Designing a minibinder against a KfrA DNA-binding domain protein

The target is a bacterial KfrA N-terminal DNA-binding domain-containing protein.

Target sequence: MPNSYADVVERLCGEFDGRVPLSTVTQIVRQCYREASCTDSLANPNPPELEGLARKRLLTLSTSGGKTGSGDDTP

Starting binder sequence: SDFKNLSEAEAIYYPKMYLQQLDMAIFTVEEAPSKKELRREAEEWRRMVKEVVRNAKVLSPRIRSLYRIFETNFRALMNML

The predicted pose of the binder on its target:
Amino acid sequence: MPNSYADVVERLCGEFDGRVPLSTVTQIVRQCYREASCTDSLANPNPPELEGLARKRLLTLSTSGGKTGSGDDTP
Amino acid sequence: SDFKNLSEAEAIYYPKMYLQQLDMAIFTVEEAPSKKELRREAEEWRRMVKEVVRNAKVLSPRIRSLYRIFETNFRALMNML
């Protein structure tokens, strides 16, 4: 069954808990939604599409610690 | 007053439902016809989520997580309004 947007947010927040601040996770999800909505698509990203886009960005953020991981691993 | 003696399943269902509404509001905030009305609605959702959490029989880690996410997104929305 398709995930709800709430399910996407819940999963990503849990997956990156302790690695990326909660407010940053939710901000990145919001950014991904907005960027995908600006593509020449008629529709907003569905939940699986949004989850994939956001996870990719969050993984990049959490693994590029020299530049984006400047000590904000607050739980 | 409306959410008395909630089972664990009910205590997950209702916050998740309100979180879905909050997420959609955040995603579409620039298209909101009235930011003042959206603020009032979101404050009502927050009141309902707090009531559910206060009346849950069991406060599982998942319910705690949903509440933290809701509060984080609520704060984000208020900063946009």

Every structure here, and every verdict on whether binding rises, falls or holds, is computed rather than measured.

Round 1 makes the binder substitution K16→D in helix 1, where the lysine forms a salt bridge with target D7. The model suggests that this leaves affinity far lower than before, so the starting design remains the reference, the best design so far. The variant has no reliable bound position, probably because an attraction to D7 has become a repulsion.

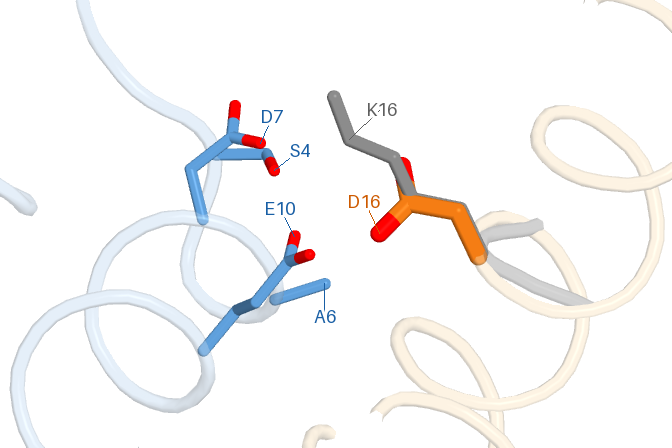
K16→D overlaid on the reference pose, with the old side chain gray, the new one orange, and target S4, A6, D7 and E10 blue. The close-ups each come from a single predicted structure, whose polar contacts are dashed; some don't hold up in repeat predictions, and the text doesn't count them.

Round 2 tries T72→L in helix 3, where the threonine rests against target L22 and S23. The variant is predicted to underperform the reference. Leucine touches the same residues, and binder R68 now meets target L22, so the contacts do not explain the decline.

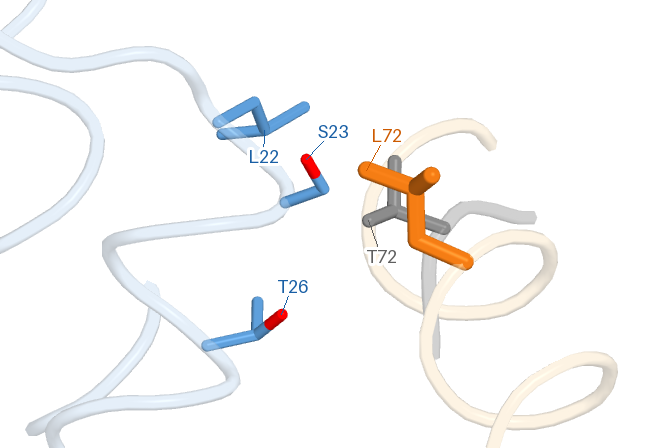
T72→L beside target L22, S23 and T26.

Round 3 combines D23→A, I26→V, E30→D and A76→P. Binder I26 lies against target R30, while D23 only grazes target Y5, A6 and V9, A76 grazes target R30, and E30 has no steady partner. Predicted binding deteriorates, and the set is dropped. V26 and P76 keep similar contacts, A23 loses touch, D30 brushes target R34, and binder R62 stops packing against target E10. Proline may disturb helix 3, but no single substitution can be blamed.

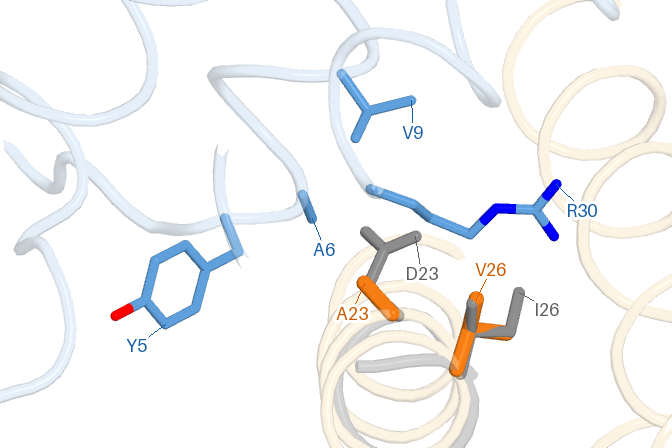
I26→V and D23→A with target Y5, A6, V9 and R30.

Round 4 makes I26→D alone, replacing the helix 1 side chain that lies against target R30. The model puts affinity far below that of the reference and finds no dependable pose. An acid might seem a natural partner for arginine, but this position probably needs enough nonpolar surface to pack along the arginine's side chain.

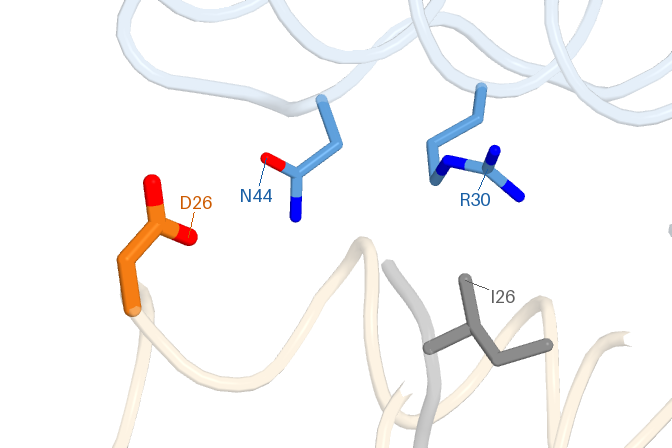
I26→D overlaid on the reference pose, near target R30 and N44.

Round 5 tries N73→S in helix 3, where the asparagine touches and hydrogen bonds to target T26. The variant outperforms the reference in the prediction and takes its place. Serine hydrogen bonds to target R30, while binder K16 gains contact with target N3 and A6, and binder L19 with target V9. The smaller polar side chain may let the binder settle more comfortably.

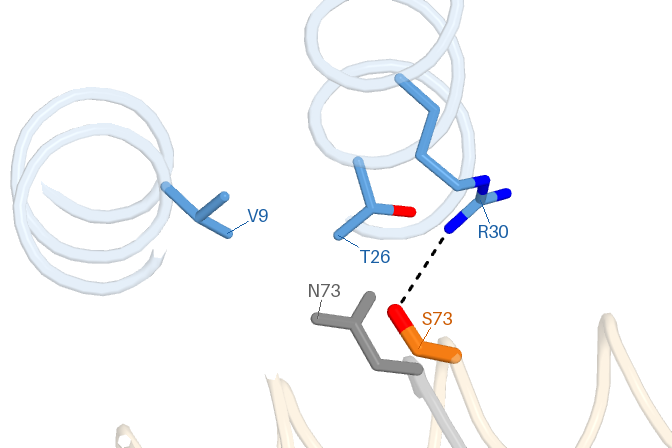
N73→S with target V9, T26 and R30.

Round 6 makes R62→K in helix 3, where the arginine packs against target E10 and forms a salt bridge with it. Computed binding deteriorates sharply, so arginine stays. Lysine keeps those interactions and binder Q20 gains hydrogen bonds to the backbone of target Y5 and A6, but the packing just gained by binder K16 and L19 disappears. Arginine's broader charged group may matter, though the contacts hardly explain so large a drop.

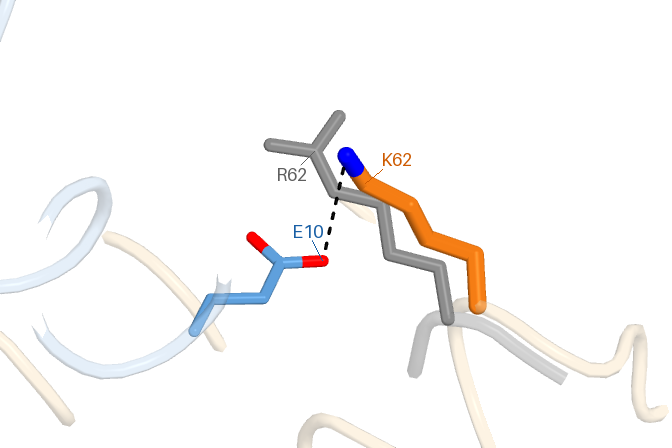
R62→K opposite target E10.

Round 7 tests K16→L, at a lysine that now touches target N3 and A6 as well as pairing with D7. The model suggests that affinity ends up far lower than before. No convincing complex emerges. Since leucine is neutral, losing the positive charge appears damaging even without added repulsion.

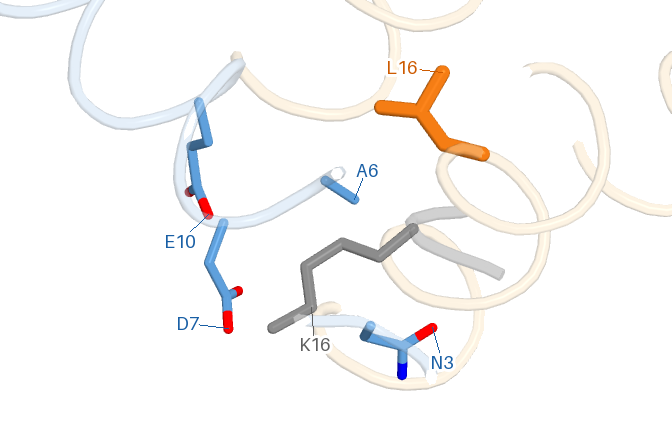
K16→L overlaid on the reference pose, near target N3, A6, D7 and E10.

Round 8 makes A76→L in helix 3, where alanine only brushes target R30. The variant is predicted to outperform the reference and is carried forward. Leucine reaches target T26 and Q27, binder I26 gains a backbone hydrogen bond to target R30, and binder F27 gains contact with target V29 and L50. The extra K16 and L19 packing from round 5 is lost, but the longer reach at position 76 apparently makes up for it.

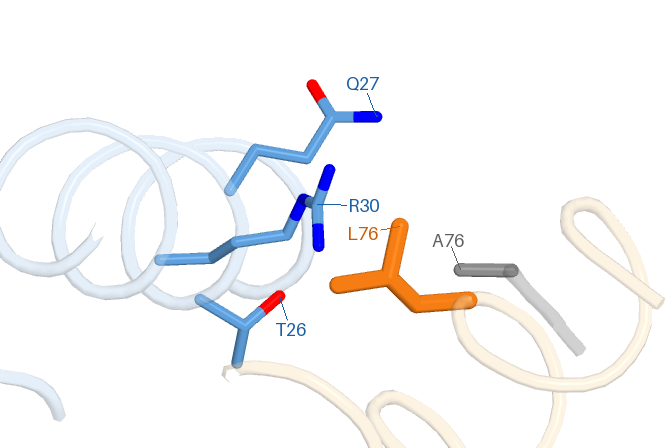
A76→L with target T26, Q27 and R30.

Round 9 tries R68→L in helix 3, where the arginine leans on target L22. Predicted binding holds steady, and the reference is unchanged. Leucine leans on the same residue, suggesting that this contact does not depend on charge.

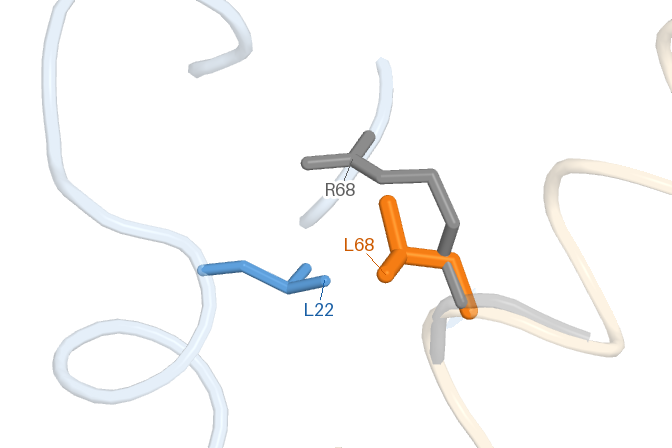
R68→L next to target L22.

Round 10 makes K16→Y, replacing the binder's salt bridge partner for target D7. According to the model, affinity falls far below the reference. The variant cannot be placed with any certainty, and tyrosine's hydroxyl seems a poor substitute for a positive charge.

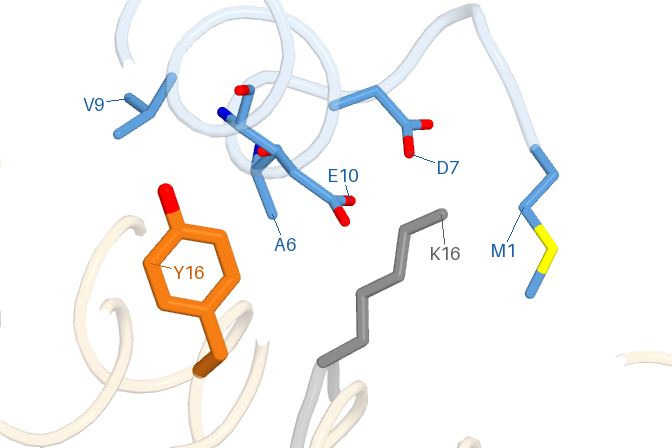
K16→Y overlaid on the reference pose, near target M1, A6, D7, V9 and E10.

Round 11 tests K16→W at that same partner of target D7. The variant is predicted to underperform the reference by a wide margin. It too lacks a trustworthy pose, probably because a bulky neutral ring cannot complement this acidic patch.

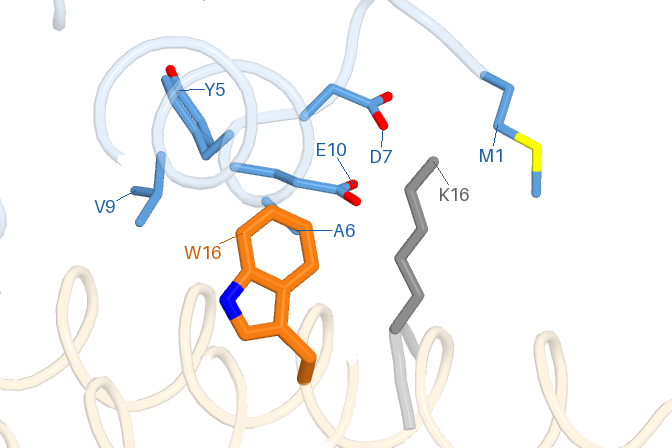
K16→W overlaid on the reference pose, near target Y5, A6, D7 and E10.

Round 12 combines D2→P, P15→L, D23→L and L66→E. Binder D2, in a loop, and P15, in helix 1, have no steady target contact. Binder D23 grazes target Y5, A6 and V9, and L66 in helix 3 rests on target E10. Predicted binding improves, and the whole set enters the reference.

L23 now packs against target Y5, A6 and V9, a plausible fit for a nonpolar side chain, while E66 sits against the like-charged target E10. Binder K16 gains a salt bridge to E10, binder S73 hydrogen bonds to target T26, and binder I69 loses contact with target L22. P2 and L15 stay off the interface, although removing proline may steady helix 1. The individual contributions cannot be separated.

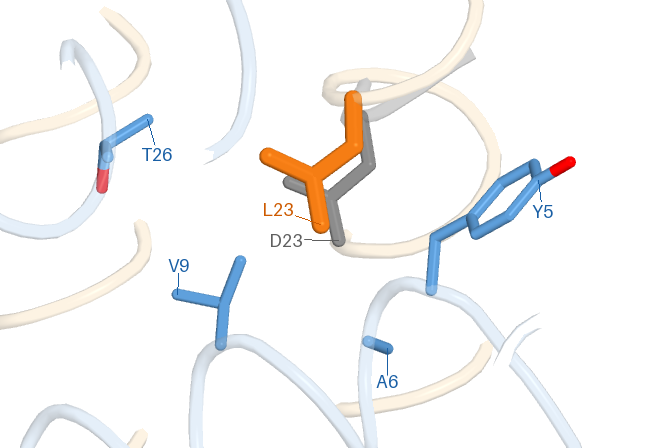
D23→L with target Y5, A6, V9 and T26.

Round 13 makes L76→N, where leucine lies against target T26 and Q27. The model suggests that affinity stays about where it was, and leucine is retained. Asparagine still touches Q27 and hydrogen bonds to the backbone of target S23. A medium-sized side chain seems able to serve here through either polar or nonpolar contacts.

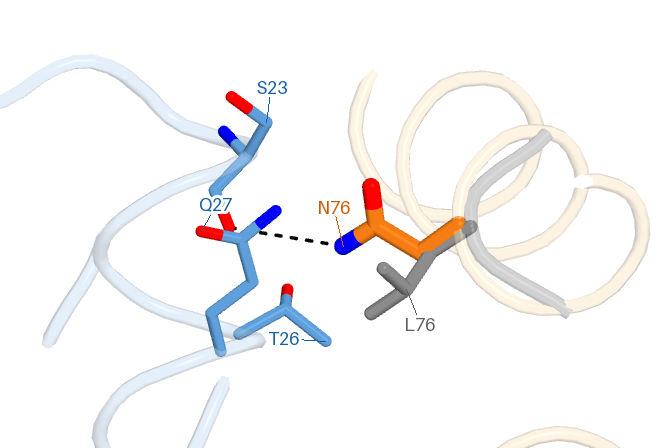
L76→N with target S23, T26 and Q27.

Round 14 combines Q20→Y, I26→E, T28→W and R68→Y. Binder Q20 touches target Y5 and hydrogen bonds to the backbone of Y5 and A6. Binder I26 engages target R30, T28 skims target Y33 and R34, and R68 rests on target L22. In the prediction, the set falls far short of the reference.

Y20 still touches target Y5 but loses the backbone hydrogen bonds. E26 and Y68 keep their predecessors' contacts, and W28 packs against target Y33 and R34, hydrogen bonding to Y33. Binder E30 loses a salt bridge to target R34, and binder S73 its bond to target T26. The lost polar interactions are a plausible cause, but no substitution is isolated.

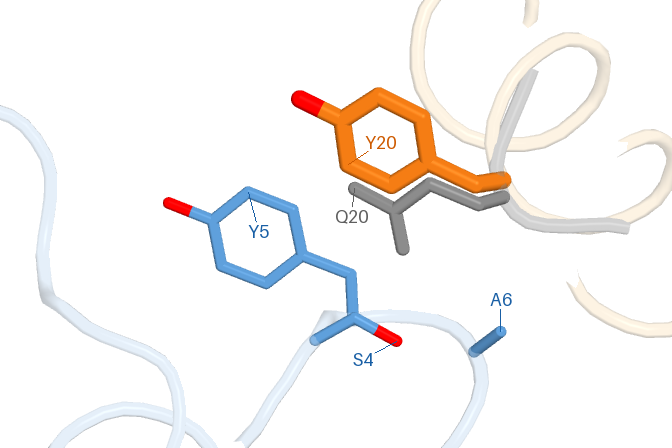
Q20→Y with target S4, Y5 and A6.

Round 15 tries L19→M in helix 1, where leucine covers target A6. Computed binding holds steady, so leucine stays. Methionine covers A6 too, and is presumably similar enough to do the same job.

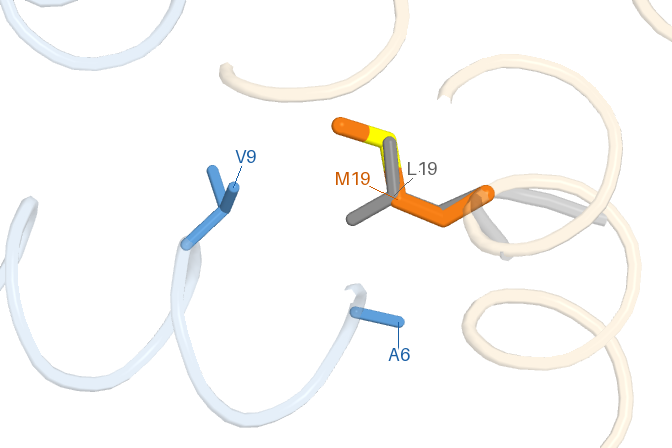
L19→M near target A6 and V9.

Round 16 makes E30→D in helix 1, where the glutamate forms salt bridges with target R30 and R34. The model leaves affinity about where it was, and the reference stands. Aspartate pairs with the same arginines, whose flexibility probably accommodates the shorter acid.

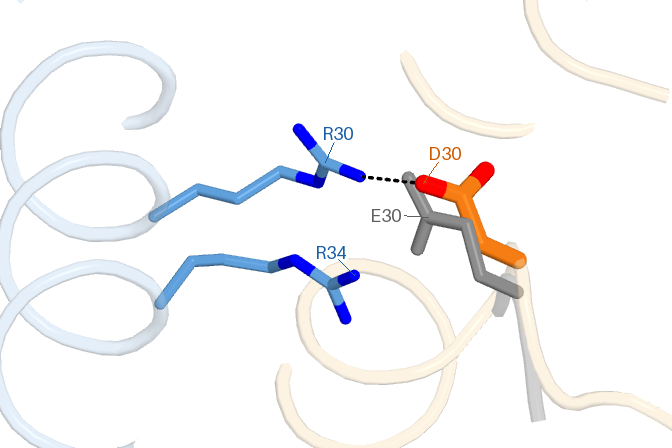
E30→D with target R30 and R34.

Round 17 groups L19→M, E30→D, E31→K and Y67→F. Binder L19 covers target A6, E30 pairs with target R30 and R34, E31 pairs with target R34, and Y67 has no steady target contact. The set is predicted to match the reference and is not adopted. M19 keeps its contact, D30 pairs only with R34, and neither K31 nor F67 engages the target. This edge of the interface seems forgiving, even of a charge reversal.

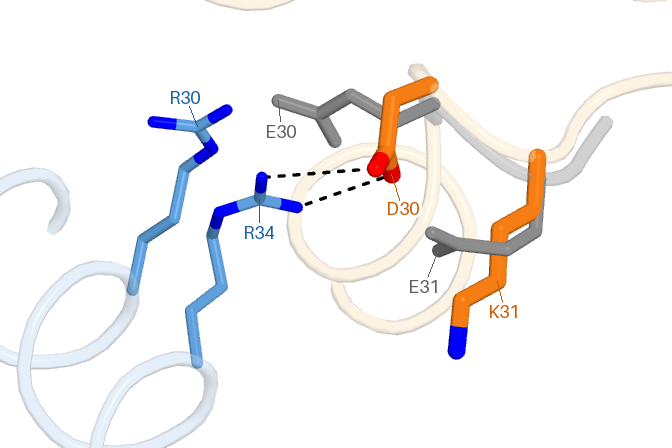
E30→D and E31→K with target R30 and R34.

Round 18 tests L19→T, again at the leucine over target A6. Predicted binding is essentially unchanged, as is the reference. Threonine still reaches A6, although binder S73 loses its hydrogen bond to target T26. A modest contact appears sufficient at position 19.

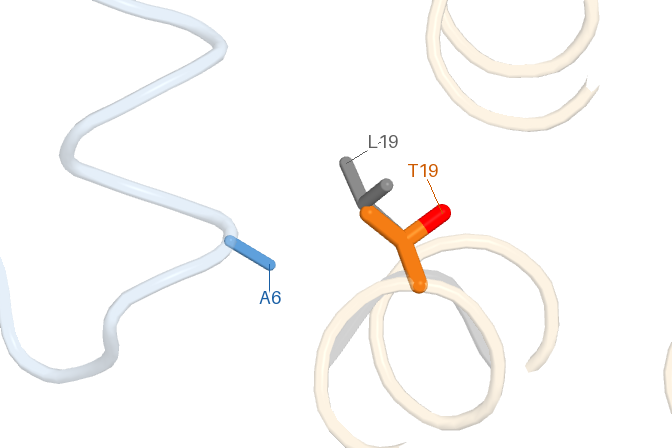
L19→T beside target A6.

Round 19 makes E31→A in helix 1, where the glutamate forms a salt bridge with target R34. The model suggests that affinity remains about the same, and glutamate is kept. Alanine has no steady target contact, and binder F27 loses its backbone hydrogen bond to R34. The salt bridge looks dispensable, perhaps because binder E30 also pairs with that arginine.

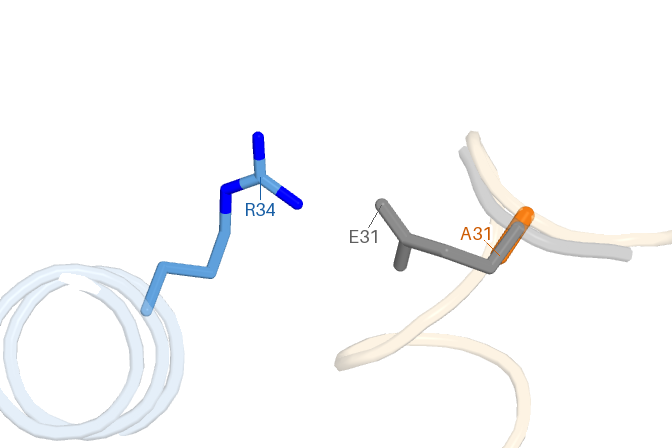
E31→A near target R34.

The best design overall is the round 12 variant, predicted to bind far better than the start and modelled with a confident interface. It carries D2→P, P15→L, D23→L, L66→E, N73→S and A76→L.

Final binder sequence: SPFKNLSEAEAIYYLKMYLQQLLMAIFTVEEAPSKKELRREAEEWRRMVKEVVRNAKVLSPRIRSEYRIFETSFRLLMNML

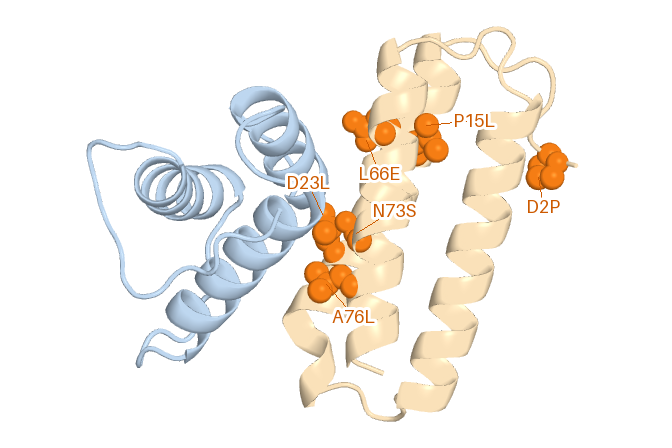
The final complex, with the target pale blue, the binder pale orange, and side chains that differ from the start as orange spheres.

The predictions favor a binder that meets the target's acidic D7 and E10 with lysine at position 16 and arginine at 62. Along helix 1, the preferred design uses Q20 to hydrogen bond to the backbone of target Y5 and A6, and nonpolar L23, M24, I26 and F27 to cover the target surface around Y5, V9, R30 and Y33. Of those binder residues, only I26 is tested alone. Along helix 3, facing target L22 through Q27, the predictions prefer threonine to leucine at 72, a small serine at 73, and a medium-sized leucine or asparagine at 76.

Binder positions 19, 31 and 68 look tolerant, and either acid serves at 30. The changes the predictions most strongly disfavor are an acidic, aliphatic or aromatic replacement for K16, aspartate at 26, and lysine at 62, even though it preserves the charge.